User: The target is a DUF2171 domain-containing protein from Hyphomicrobiales.

Target sequence: MTMTLRNLHLPISHRMLVLDARGNRVGRVDGLAEGNEIRLTRDDSPDGVHHYIPLDWVAEIGRSVHLNKCCTEIYRDRA

Starting nanobody, numbered sequentially along the chain: QVQLQESGGGLVQAGGSLRLSCAASGTIFRRYIFGWYRQAPGKERELVAGILGGSYTIYADSVKSRFTISRDNAKNTVYLQMNSLKPEDTAVYYCAALLVGYDSPEYWGQGTQVTVSS

Predicted structure:
Amino acid sequence: MTMTLRNLHLPISHRMLVLDARGNRVGRVDGLAEGNEIRLTRDDSPDGVHHYIPLDWVAEIGRSVHLNKCCTEIYRDRA
Amino acid sequence: QVQLQESGGGLVQAGGSLRLSCAASGTIFRRYIFGWYRQAPGKERELVAGILGGSYTIYADSVKSRFTISRDNAKNTVYLQMNSLKPEDTAVYYCAALLVGYDSPEYWGQGTQVTVSS
């Protein structure tokens, strides 16, 4: 399932892997959330709650979502 | 309440170039997705290009490699560089700001005419 907004097709699917700028696993896509954020599944959460990644951090989308931020920046902003 | 104003349209020969600008004013969130859309007479409005708040861009197949969407977050301005223009690119071009959420708010400019003569 891909995320579509006004025919703007984002190739981001449920459970797709999300990687940080160094290629480290951040989590998996749960869905597109309010405010143009990616909601991550709790399966990979370091504290058992959903974490959110703004779409403006997305650098590249292929088989995985690649971010332009490192893990420490990602969880620092959410912690 | 985002207000969008397009500029840069006009008449150009086939093979020529134009650069469209979309100035955003009012309350601007960096998380808005921006898109350029176009509507030719008798046709449905179609997506031309989209840009996320960062660097990820999306293009319609018909404009890939010829058009480039870009964003200057400091100026709250979105651009569409159109190269190698063809008569089939003739349309009114609209800028849109898109946000997933309450009533899926959408903000549209008034449009700017682009006419490509053969």

All structures and effects on binding here are computational predictions, not measurements.

Could P105G boost the nanobody's binding to the target?

Advisor: Yes, it is predicted to boost binding, and this design becomes the current lead. Neither proline nor glycine at this CDR3 position holds a lasting contact with the target, and framework W108 loses its packing against target R6. The contacts don't explain the gain, though glycine may let the loop settle more comfortably.

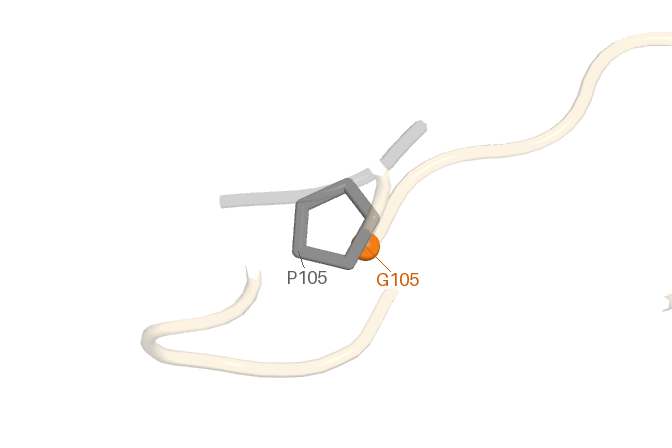
P105G, with no target residue near enough to draw; close-ups show old side chains in gray, new ones in orange and target residues in blue. Each close-up shows one of several predicted models, with close polar atoms joined by dashes; the text follows the consensus of the predictions, so the two can differ.

User: Does adding Y56R/G101D favour binding or disfavour it?

Advisor: It strongly disfavours predicted binding, so the lead stays. In CDR2, Y56 lies against target P11, E60 and I61, while G101 in CDR3 grazes target E34. The mutant cannot be placed reliably on the target. Losing the ring or bringing an acid near E34 could each be responsible.

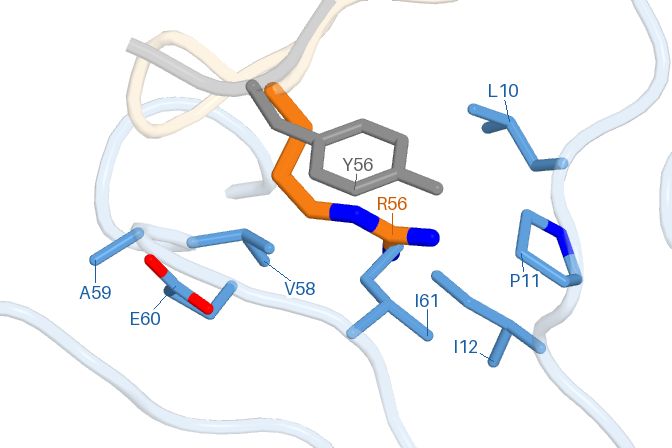
Y56R overlaid on the lead's pose, near target P11, E60 and I61.

User: What happens to binding when the lead carries I33V/S55K/V100F?

Advisor: Predicted binding improves, and all three mutations join the lead. In CDR3, V100 rested against target L5, whereas F100 spreads across M3, T4, L5, L8 and L10. It keeps a backbone hydrogen bond to target N36 and loses one to G35, while binder D103 now bonds to that glycine's backbone and meets target E34. Binder L98 shifts from target R6 to L8.

V33 in CDR1 only brushes target N36 and L55, where isoleucine packed, and position 55 in CDR2 stays marginal. The ring covering a hydrophobic patch is a plausible cause, but it is not tested alone.

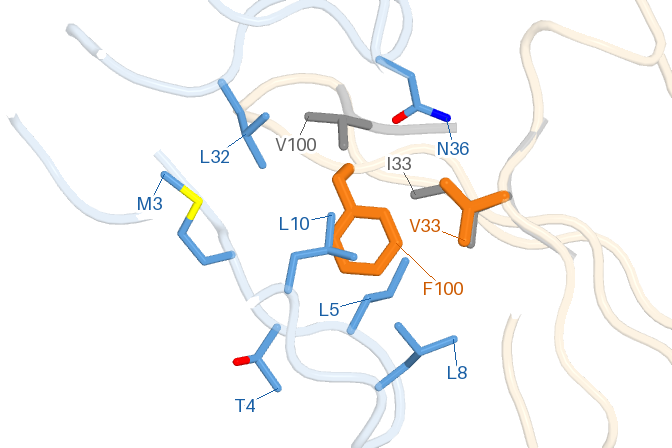
V100F and I33V, with target residues including M3, L5, L8, L10 and N36.

User: Does Y56F/F100L weaken the interaction?

Advisor: Yes, the modelled interaction weakens greatly, and both are dropped. F56 keeps tyrosine's packing partners. L100 holds target L5 but trades M3, T4, L8 and L10 for L32, A33 and a backbone bond with G35. Binder Y37 and L52 also lose packing against target R6 and V58, respectively. Poorer coverage of the leucine patch may matter, though so could the missing hydroxyl at 56.

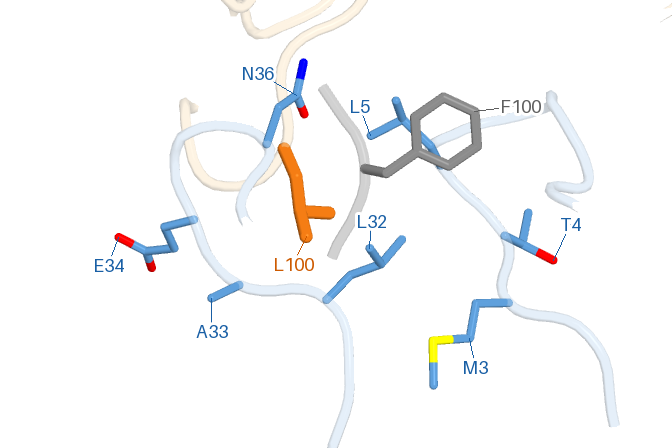
F100L, with target residues including L5, L32, A33 and N36.

User: If we make V33T, do we lose affinity?

Advisor: Yes, predicted affinity falls sharply, so valine stays. V33 lightly touches target L8, N36 and L55, while T33 presses against L8, and binder D103 loses its bond to target G35. The two side chains are similar in size, which suggests that a hydroxyl is poorly suited to this greasy spot.

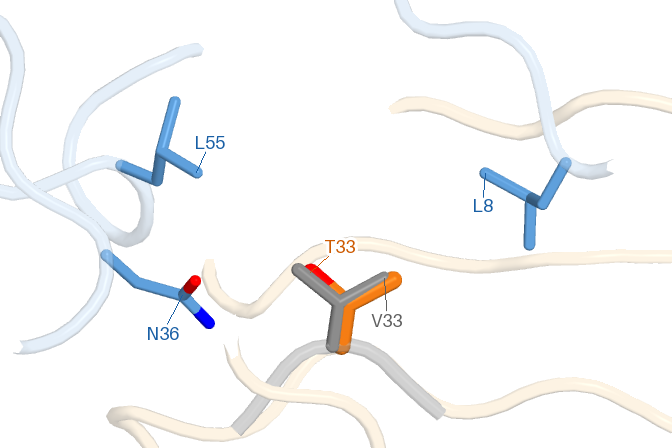
V33T beside target L8, N36 and L55.

User: Could Y56R/L98E strengthen binding?

Advisor: No, it is expected to reduce binding severely, and the lead is unchanged. No dependable pose emerges. Besides removing the ring at 56, this design replaces CDR3's L98, which nestles against target L5 and L8 and bonds to N36 through its backbone. Burying a carboxylate among those leucines would probably be costly, but either mutation could be to blame.

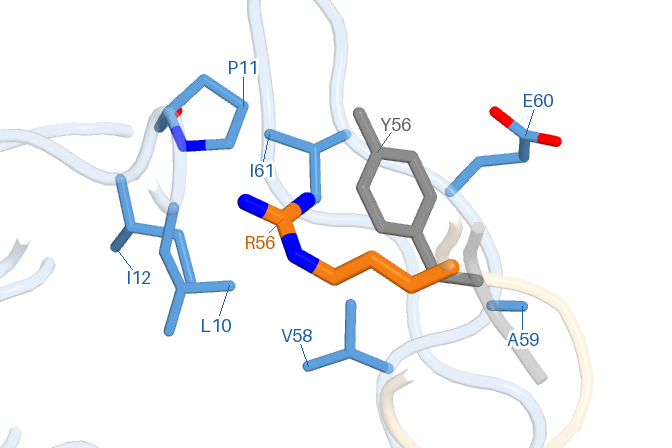
Y56R superimposed on the lead's pose, with target P11, E60 and I61 nearby.

User: Does Y56L alone favour binding or disfavour it?

Advisor: It heavily disfavours binding in the prediction, so tyrosine stays. Leucine retains target I61 but no longer reaches P11 or E60. Binder L52 also leaves target V58, and binder F100 leaves target T4 and L8 while gaining a backbone bond with G35. Hydrophobicity alone seems insufficient at 56, where a broad ring may steady the wider interface.

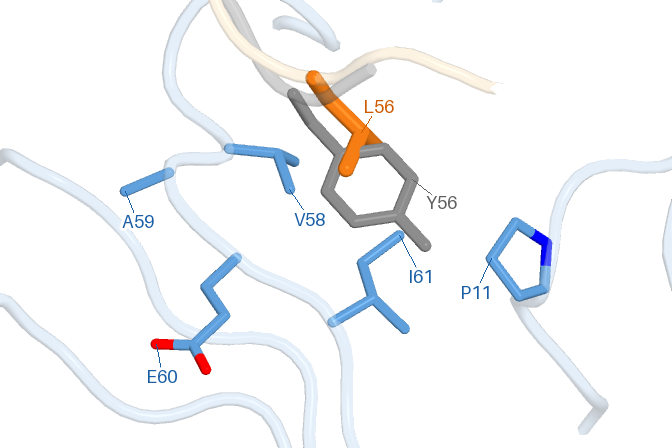
Y56L among target P11, V58, A59, E60 and I61.

User: What happens when the binder carries G35Y?

Advisor: Computed binding deteriorates badly, and glycine is retained. The binder's G35, in CDR1, just reaches target L8, and the mutant has no trustworthy placement. A bulky ring probably takes up room that L8 needs.

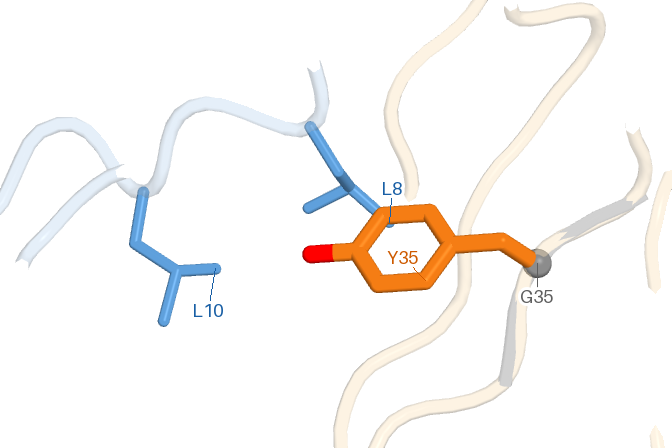
Binder G35Y laid onto the lead's pose, near target L8 and L10.

User: Does G50D/F100L weaken the interaction?

Advisor: Yes, it is predicted to be far weaker, and neither mutation is kept. In CDR2, G50 skims target L8, whereas D50 pushes a charged group against it. Framework L47 loses that leucine, and framework Y37 leaves target R6 to bond with the backbone of N7. L100 again gives up target L8 and L10, turning toward A33 and E34. Both the acid's hydrophobic surroundings and the lost ring may contribute.

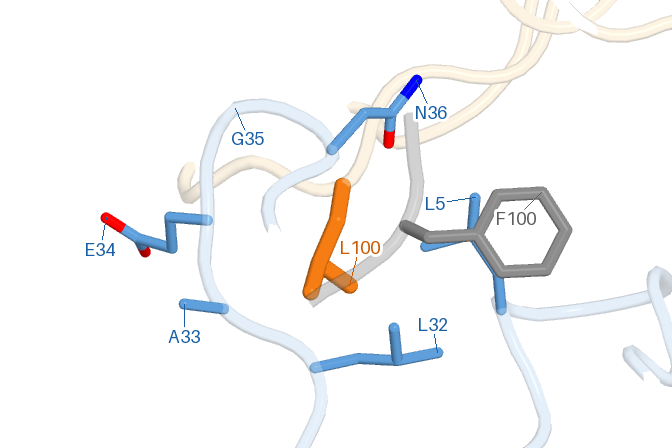
F100L with the old binder laid onto the new pose, near target L5, A33 and E34.

User: If we make L99S/Y102I, do we lose affinity?

Advisor: Yes, computed affinity drops steeply, so the lead stands. Both sit in CDR3. Serine at 99 makes the same glancing contacts with target L5 and N36 as leucine. Y102 leans on target A33 and E34, but I102 finds no stable partner, and binder F100 loses target L8. The tyrosine is the more visible loss, although serine could also alter the loop's shape.

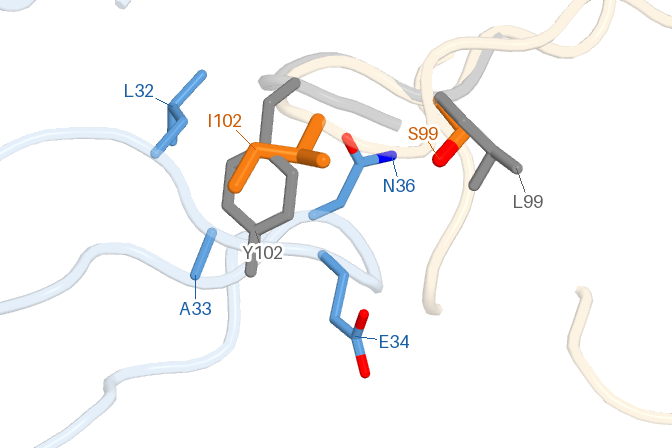
L99S and Y102I, with target L32, A33, E34 and N36.

User: Could L98P boost binding?

Advisor: No, predicted binding is much reduced, and leucine stays. The mutant has no reliable bound structure. Proline lacks a backbone NH and restricts the chain, so it could disrupt both L98's hydrogen bond to target N36 and its fit against target L5 and L8.

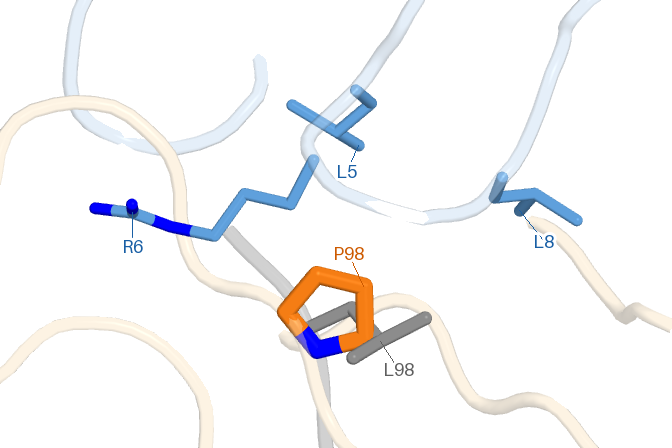
L98P near target L5, R6 and L8.

User: Does I28D/E106A favour binding or disfavour it?

Advisor: It favours predicted binding, and this design becomes the current lead. Position 28 in CDR1 has no persistent target contact before or after. In CDR3, E106 packs and forms a salt bridge with target R6, which alanine hardly reaches. The contacts don't account for the gain, but the salt bridge appears dispensable in this combination.

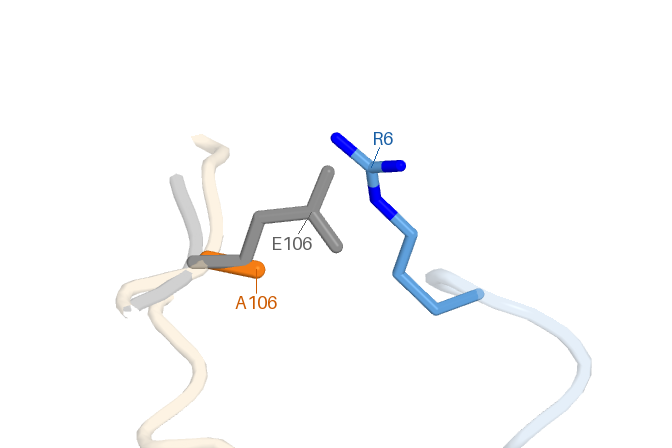
E106A beside target R6.

User: What happens when this lead carries R31K/L98G/F100G?

Advisor: Modelled binding deteriorates drastically, and the design is set aside. In the lead, CDR1's R31 lies against target G35, L98 against target L5 and L8, and F100 now against target T4, L5, L10 and L32. Each bonds to target N36 through its backbone. The mutant cannot be positioned with confidence, plausibly because the glycines strip away hydrophobic surface and loosen CDR3.

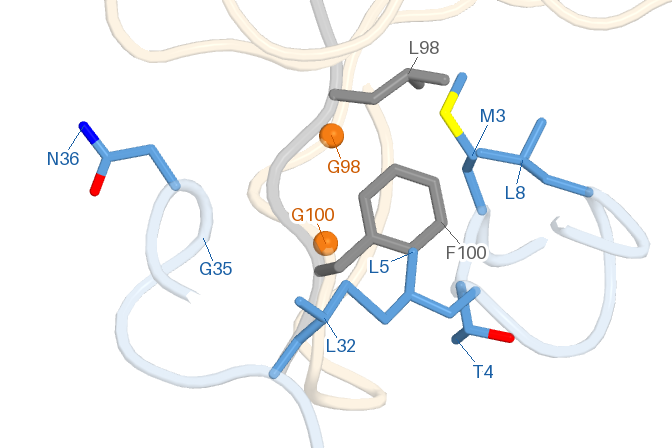
F100G and L98G, with target residues including L5, L8, L32 and N36.

User: Does G101E weaken the interaction?

Advisor: Yes, the predicted interaction weakens, so glycine remains. G101 only brushes target L32 and A33, but glutamate brings its negative charge close to target E34. Binder D103 loses its packing there, and binder F100 loses target T4 and L10. Repulsion seems to outweigh new packing by binder V33, L98 and L99.

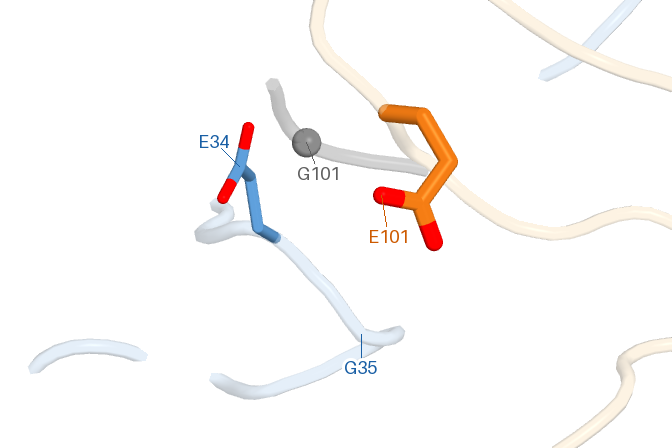
G101E with the old binder laid onto the new pose, beside target E34 and G35.

User: If we make R31K/Y56F/F100G, do we lose affinity?

Advisor: Yes, affinity is expected to fall, and the lead holds. K31 keeps the backbone bond to target N36 but loses packing against G35, while F56 keeps tyrosine's partners. G100 makes backbone bonds to target G35 and N36, with none of the ring's packing. That lost surface may explain the decline. Yet the setback is milder than Y56F/F100L was against the earlier lead, so size at 100 is unlikely to be the whole story.

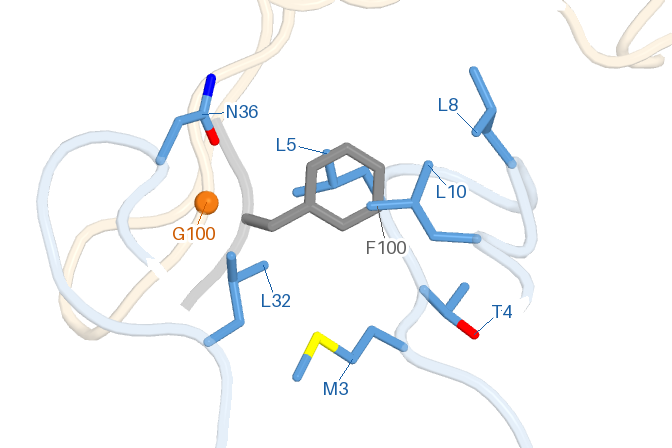
F100G, with target residues including T4, L5, L10, L32 and N36.

User: Could G54R/F100V improve binding?

Advisor: No, computed binding is far poorer, and neither is adopted. No convincing pose is found. In the lead, G54 in CDR2 forms a backbone-to-backbone hydrogen bond with target D56, a close approach that arginine might obstruct. Valine offers less surface than phenylalanine, but earlier designs dock with V100, which casts suspicion on G54R without isolating it.

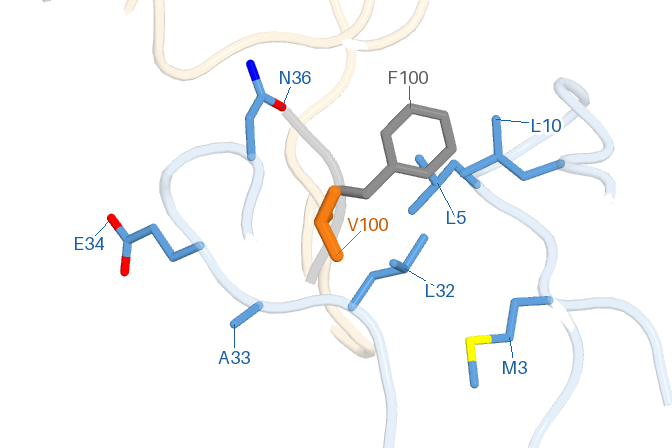
F100V, with target residues including L5, L10, L32 and N36.

User: Which design is best overall?

Advisor: The one carrying I28D/I33V/S55K/V100F/P105G/E106A, which is predicted to bind far better than the start, with a confidently modelled interface.

Its sequence: QVQLQESGGGLVQAGGSLRLSCAASGTDFRRYVFGWYRQAPGKERELVAGILGGKYTIYADSVKSRFTISRDNAKNTVYLQMNSLKPEDTAVYYCAALLFGYDSGAYWGQGTQVTVSS

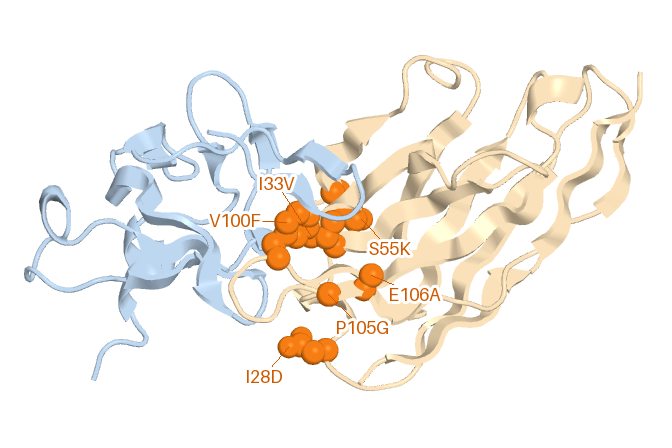
The final complex, with the target pale blue, the binder pale orange and the side chains that differ from the start as orange spheres.

User: What does this target want from a binder?

Advisor: The predictions favour hydrophobic cover for target L5, L8 and L10, supplied by binder L47, L52, I58, L98 and F100. Phenylalanine looks best at 100, though it is only ever changed alongside other positions. They also favour tyrosine at binder 56, spanning target P11, E60 and I61.

Polar contacts surround this core. The backbones of binder R31, L98 and F100 bond to target N36. Binder R30 forms a salt bridge with target D56, whose backbone pairs with binder G54. Binder Y37 and D103 bond to the backbones of target R6 and G35, respectively, and binder W108 rests against target R6.

On the binder, the predictions favour glycine at 35, 101 and 105, and valine over threonine at 33. They argue against leucine at 56, proline at 98 and an acid at 101, close to target E34. Less certainly, because the evidence comes from combined mutations, they favour keeping Y102 and avoiding charged side chains at 50, 54, 56 and 98.